Designing an antibody Fv against a YkuS family protein

The problem at this site is mixed chemistry: leucine, valine and methionine side chains sit among charged groups and exposed backbone, so a binder must cover greasy surface without stranding polar atoms. The target is a YkuS family protein from Syntrophomonadaceae. Every structure here is modelled, and every binding outcome is a prediction drawn from those models, not a measurement.

Target: MNKTVAVENNLAPIKDYLLDQGCQVIDVESAQDTRVDAVVISGSSKDLLGMQDVLINAPVIDARGKTPSEVWDNIMRY

Starting Fv: VH: EVKLEESGGGLVQPGGSMKLSCVASGITFSDYWMSWVRQSPEKGLEWVAEIEYKSYDYATHYAASVKGRFTISRDDSKSSVYLQMNNLRPEDTGIYYCTTLQSNRGLKYYWGQGTSLTVSS VL: DIVLTQSPASLAVSLGQRATISCRASESVKKYFLQKLNWFQQRPGQPPKLLIYAASVLASGVPARFSGSGSGTDFSLNIHPMEEDDTAMYFCQQTRSDPWTFGGGTKLEIK

Folding the sequences together gives this model.
């Protein structure tokens, strides 16, 4: 399965984990130009507001307090 | 449905103090960021202060014009947020709104009806 | 602080015509892939009511005659067709950076 995941630039362990799972990983700032299977950020509660409403068929995952494998599990359930 | 109700406003002399309260219902209050926004004819709408919930360590932030004079706090057991205002100035005059946001199935931005504060001699 | 400049300060529009209100930010309000710009309507004696968020997304229960557009620093609110109930103050708000700031407002009335 080939997934494209937009990941915030400062989440290196998660990026590395997802690359090891065979994902394409792009910078979250580029997500509006590319259909993605998930978006992963670790922003404040305010940063998440409204984000899901502008994406097409992609969950937004808050990486705060999650291991890379927990992030992967969330991606795979959708 | 979600309701925010402010109280505690009134008339106060410059240099005085006042405490505003806001009681929330219709939400799980402990999961919500809260803020105060004020409005005056001269300055329009101004964000004043905010307080996060437990997951974000109850972090607080203040507008530069009120920092050091105002203190935002919350009591999750009473579903309430407070604004302690000290050393009040005439330019603090306005209507004070309690606000929050909900991002579950579309963004919803809740405002109370506001409480009026007048700072004058 | 990001300064939002609204224009015009006051606007009178005939019933059925188009009203256009402008909001310009002193710096980009884009964060990630979102334009962190909201529009509010405020009727006399009432708190502000959210109309548009993320520059162009219609809030729940808001009529389709309201629309928002723009990106980066330049944004517009459009009302077409203009109806009597649209007489109000309109404010833009940026939520890109703390402190969150508002525009100075635009008074809209029927000509």

Numbering runs sequentially along each chain. Each mutant is built on and compared with the working design, the best so far.

1. Heavy-chain S103A with light-chain D98N leaves predicted binding unchanged. In CDR-H3, alanine meets target L49 as serine does. In CDR-L3, the salt bridge to target K46 becomes a hydrogen bond, so the pair tolerates losing that charge. Neither substitution is kept.

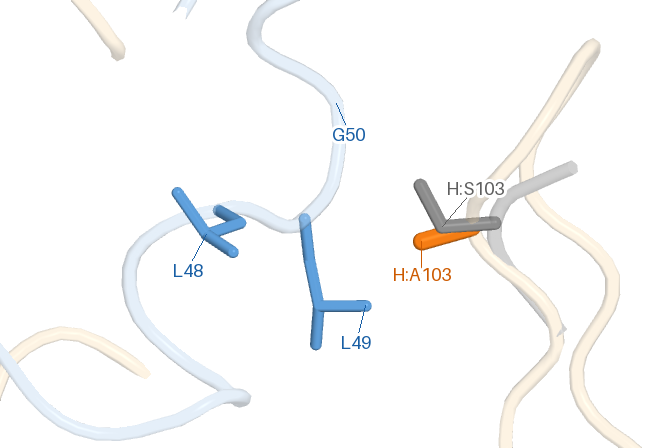
Heavy-chain S103A near target L48, L49 and G50, with the old side chain gray, the new one orange and the target blue. Throughout, dashed lines are the polar contacts of just the one model drawn; the text counts only contacts that most of the models share.

2. Heavy-chain S55A plus light-chain K36M ranks about level. Position 55 in CDR-H2 loses a backbone hydrogen bond with target R64. Methionine in CDR-L1 cannot replace the lysine's bonds to the backbone of target D47 and L49, and only grazes L49. Heavy-chain E52 gains a bond to the target S45 backbone, which may compensate. The starting design stays.

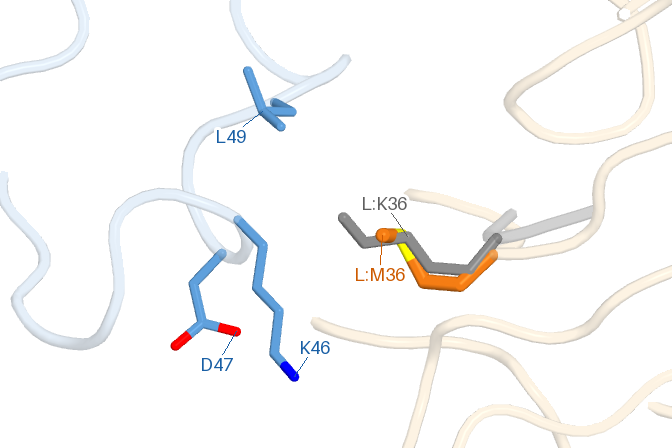
Light-chain K36M beside target K46, D47 and L49.

3. Heavy-chain S55W is predicted to bind worse. Serine sits against target R64, while the tryptophan mutant cannot be placed reliably. Since alanine is tolerated in the previous pair, bulk is a plausible cause. Serine stays.

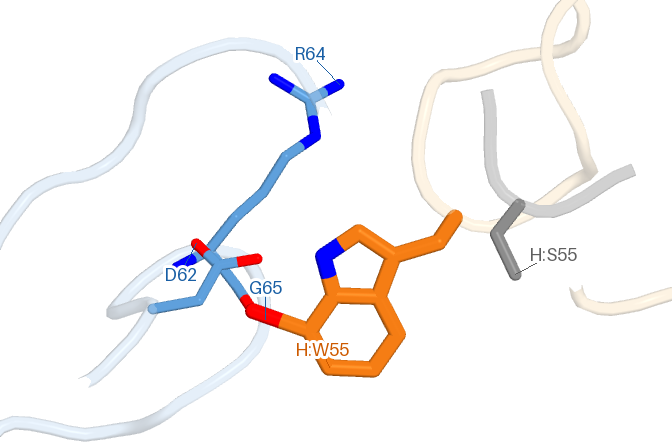
Heavy-chain S55W near target D62, R64 and G65.

4. Light-chain Y32H and L34Y, both in CDR-L1, together make no clear difference to the prediction. Histidine trades a hydrogen bond with target E8 for one with E29 and loses contact with I41, D47 and M51. Tyrosine at 34 covers target G50, M51 and V54 as leucine does. The pair is set aside.

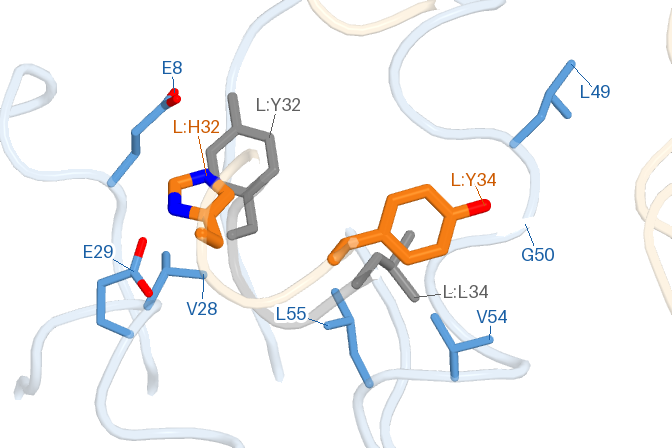
Light-chain Y32H and L34Y with target E8, V28, E29, G50 and V54.

5. Light-chain K36R comes out far ahead in the prediction. Lysine bonds to the backbone of target D47 and L49; arginine keeps the D47 bond and also lies against that residue. Its broad, flat guanidinium group may fit this acidic spot better, though the contact change is small for so large a gain. This becomes the working design.

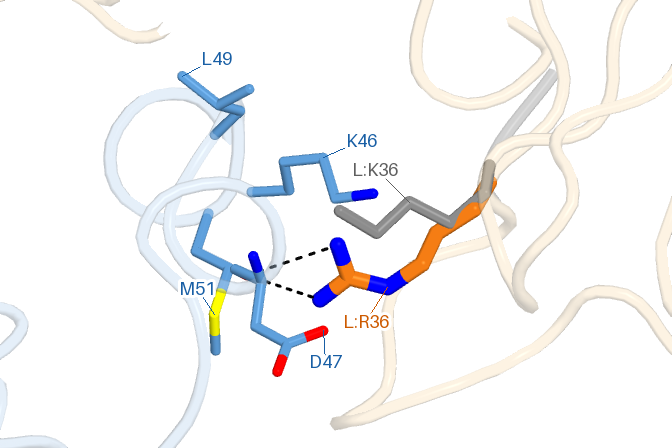
Light-chain K36R among target K46, D47, L49 and M51.

6. With heavy-chain Q102H, predicted binding holds steady. The CDR-H3 glutamine has no consistent target partner, and histidine merely brushes target L49, suggesting a peripheral position. Glutamine remains.

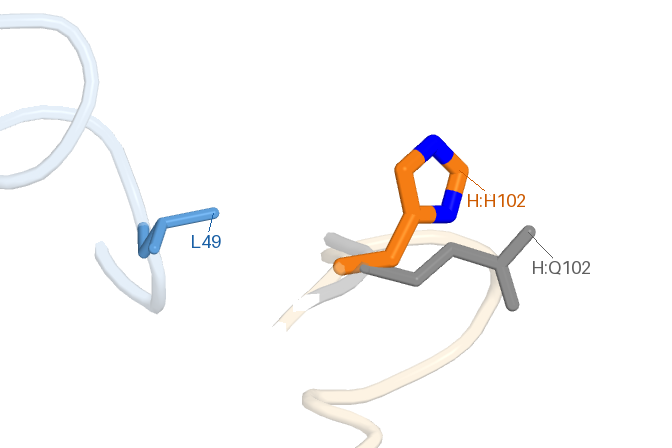
Heavy-chain Q102H near target L49.

7. Light-chain L34V ranks worse. The shorter valine still touches target G50, M51 and V54, so its own contacts do not explain the drop. Elsewhere, light-chain R36 gains a bond to the target L49 backbone, but heavy-chain S103 leaves L49 and heavy-chain L107 loses a backbone hydrogen bond with target D53. Leucine stays.

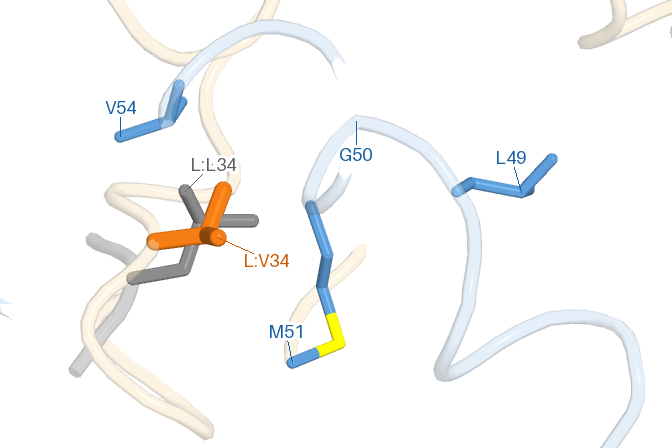
Light-chain L34V against target G50, M51 and V54.

8. Light-chain F33L is expected to hurt. This CDR-L1 phenylalanine reaches target V28, A31, V39, M51, V54 and L55, whereas leucine meets only A31, Q32 and L55. Both are hydrophobic, but the ring appears to be needed to span the patch. The mutant is dropped.

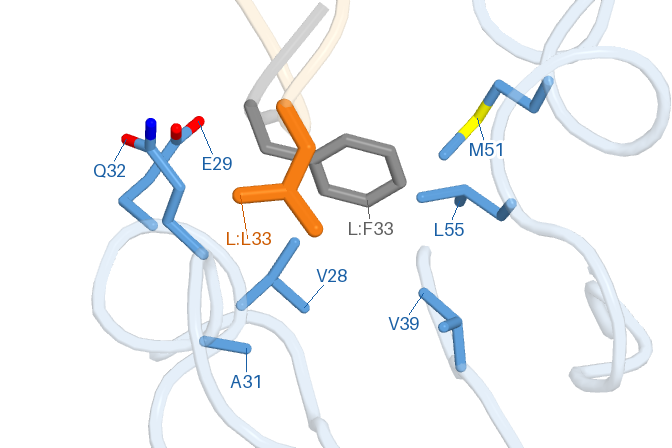
Light-chain F33L with target V28, A31, Q32, V39, M51 and L55.

9. Heavy-chain Y56F reduces predicted binding. Either ring rests against target S44, S45 and R64, but in the working design the CDR-H2 tyrosine also hydrogen-bonds to target D62. Removing the hydroxyl removes that bond, the likeliest reason for the loss. Tyrosine is retained.

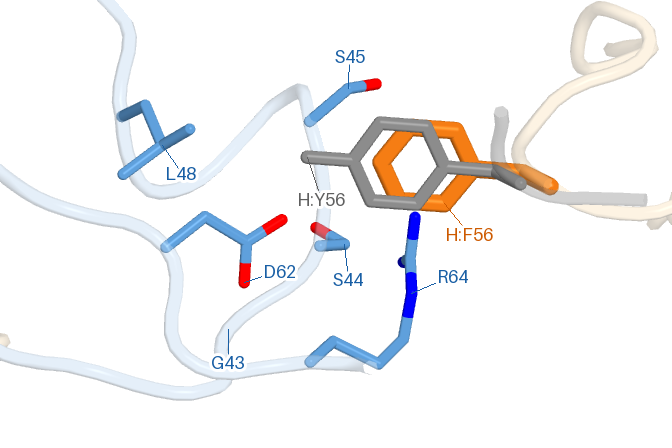
Heavy-chain Y56F beside target S44, S45, D62 and R64.

10. Light-chain K30Y is predicted to bind better. The CDR-L1 lysine makes no lasting contact, while tyrosine settles against target Q32. Nearby, light-chain F33 gains target A6 and V36 and gives up M51. The new ring probably extends the interface and may help seat the loop. Y30 joins R36 in the working design.

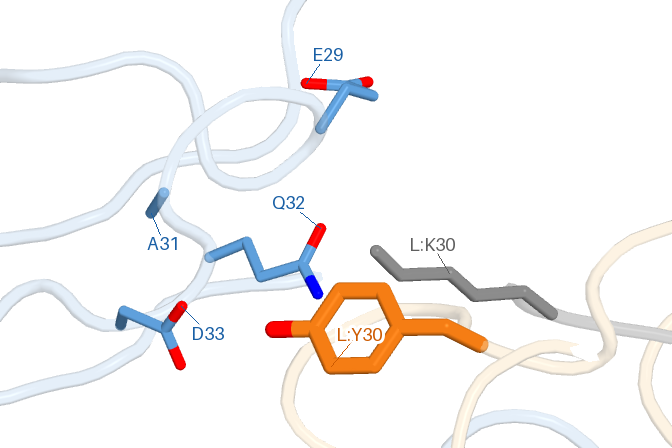
Light-chain K30Y near target E29, A31, Q32 and D33.

11. Heavy-chain D57N ranks much the same. The CDR-H2 aspartate only skims target R64, and asparagine has no regular contact. Despite the opposite charges, this pairing seems to contribute little. The working design is unchanged.

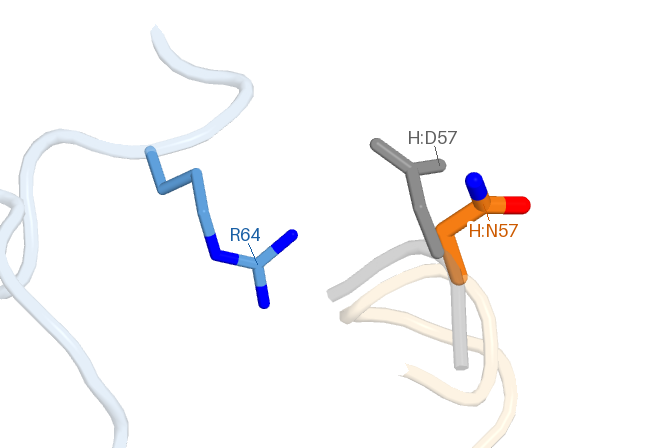
Heavy-chain D57N near target R64.

12. Light-chain Y32H, now alone, comes out behind in the prediction. Tyrosine hydrogen-bonds to target E8 and also contacts V28, E29, I41, D47 and M51; histidine keeps only V28 and M51. Unlike in mutant 4, which has a different background and a second substitution, it finds no replacement bond to E29. That may explain the differing outcomes. Y32 stays.

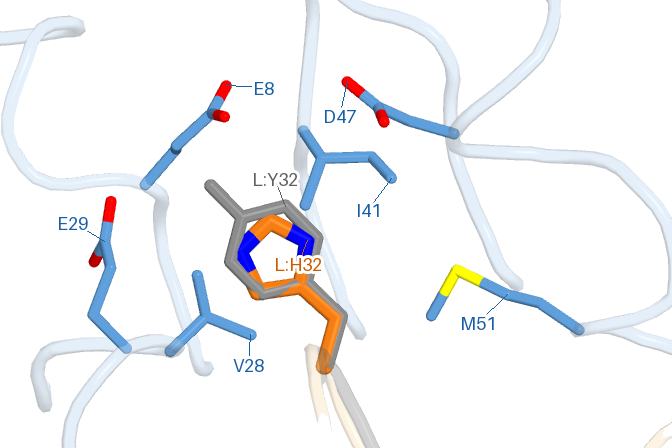
Light-chain Y32H among target E8, V28, E29, I41, D47 and M51.

13. For light-chain L34Y alone, predicted binding is reduced. Tyrosine keeps target V54 and adds a bond to the L49 backbone, but loses M51, while light-chain Y32 sits less snugly against target E8. The ring may disturb the loop in this background, although it is tolerated in mutant 4. It is not kept.

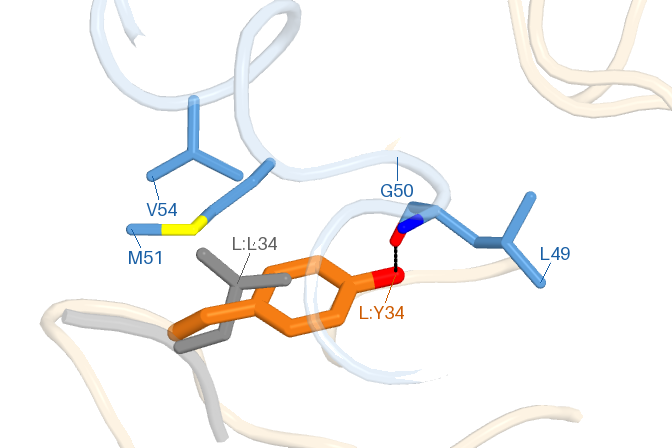
Light-chain L34Y with target L49, G50, M51 and V54.

14. Heavy-chain L107R with light-chain R36Y ranks far worse. The working design has the CDR-H3 leucine on target L49 and the arginine on target D47; the mutant yields no trustworthy complex. Putting charge against a leucine and taking it from beside an aspartate could each be costly, but their effects cannot be separated. Both are discarded.

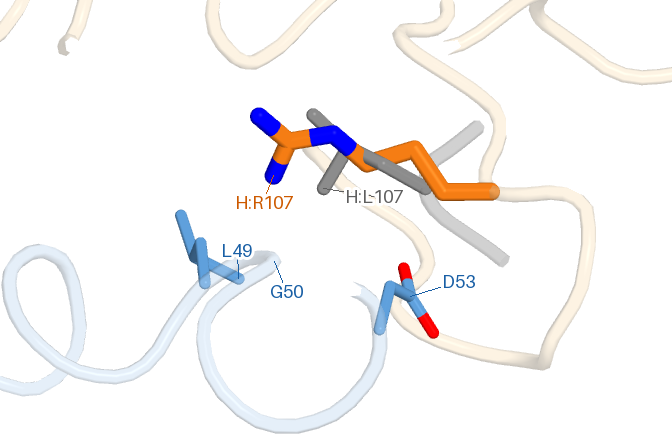
Heavy-chain L107R, laid onto the earlier design's pose, near target L49, G50 and D53.

15. Light-chain F33V is predicted to bind far worse. Phenylalanine now contacts target A6, V28, A31, V36, V39 and L55, and valine reaches only L55. Together with F33L, this suggests that the smaller the side chain, the more of the patch goes uncovered. F33 stays.

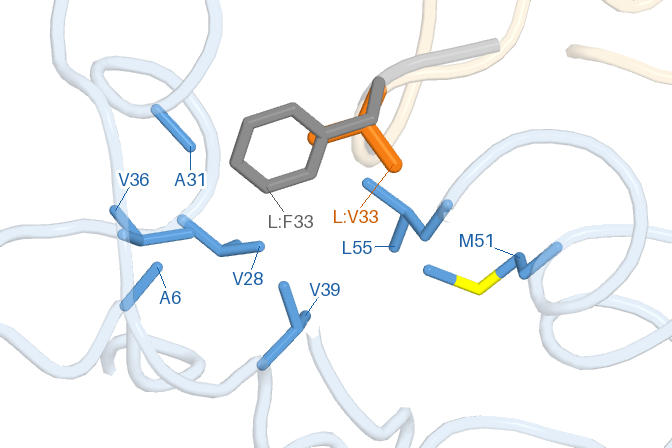
Light-chain F33V with target A6, V28, A31, V36, V39 and L55.

16. Light-chain L34V with light-chain P99S improves predicted binding. Valine keeps leucine's contacts with target M51 and V54, and neither residue at CDR-L3 position 99 steadily touches the target. Light-chain Y53 gains target G50, while heavy-chain S103 loses a bond to the G50 backbone and light-chain D98 loses its salt bridge to target K46. These contacts do not explain the gain. L34V alone ranks worse before Y30 is present, so P99S, the background or the combination could be responsible. Both substitutions are kept.

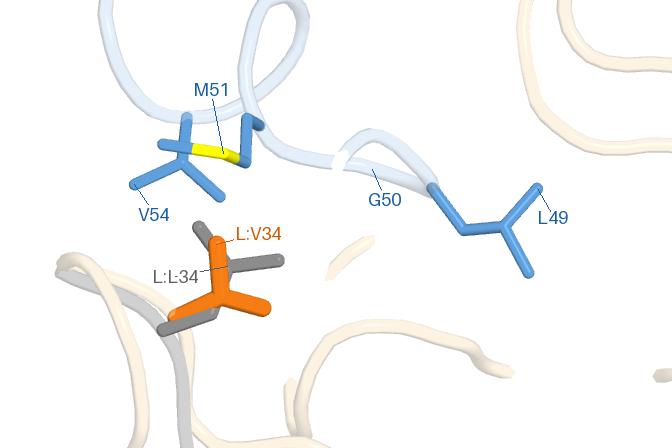
Light-chain L34V beside target G50, M51 and V54.

That mutant is the best overall. It carries light-chain K30Y, L34V, K36R and P99S, has a confidently modelled interface, and is predicted to bind far better than the start.

Final Fv: VH: EVKLEESGGGLVQPGGSMKLSCVASGITFSDYWMSWVRQSPEKGLEWVAEIEYKSYDYATHYAASVKGRFTISRDDSKSSVYLQMNNLRPEDTGIYYCTTLQSNRGLKYYWGQGTSLTVSS VL: DIVLTQSPASLAVSLGQRATISCRASESVYKYFVQRLNWFQQRPGQPPKLLIYAASVLASGVPARFSGSGSGTDFSLNIHPMEEDDTAMYFCQQTRSDSWTFGGGTKLEIK

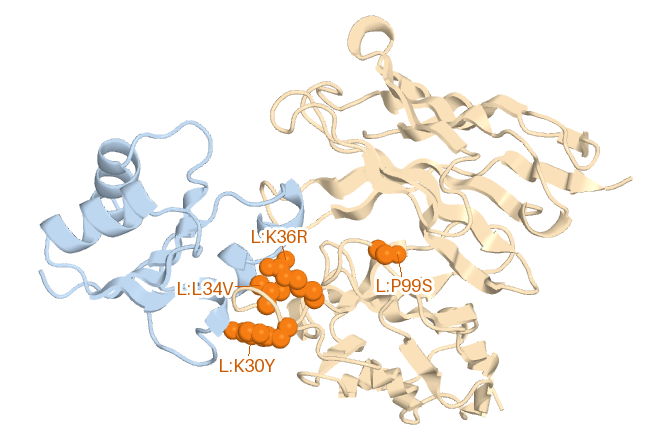
The final complex, with the target pale blue, the binder pale orange and the side chains that differ from the start as orange spheres.

For this target, the predictions favor an aromatic-rich CDR-L1: light-chain F33 spanning the hydrophobic patch around target V28, V39 and L55, Y32 reaching target E8, and Y30 against target Q32. Light-chain 36 does best as arginine beside target D47. Light-chain 34 suits an aliphatic residue over target M51 and V54, with the preferred size depending on context.

On the heavy-chain side, they favor tyrosine over phenylalanine at 56 and a small residue at 55. The final model also has heavy-chain L101 and L107 covering target L49, and heavy-chain W33, heavy-chain E50 and light-chain W100 surrounding target K46, though none of these is tested alone. The changes that fare poorly in the predictions, and are best avoided, are shrinking light-chain F33, putting histidine at light-chain 32 or tyrosine at 34 on their own, placing tryptophan at heavy-chain 55, and combining heavy-chain L107R with light-chain R36Y.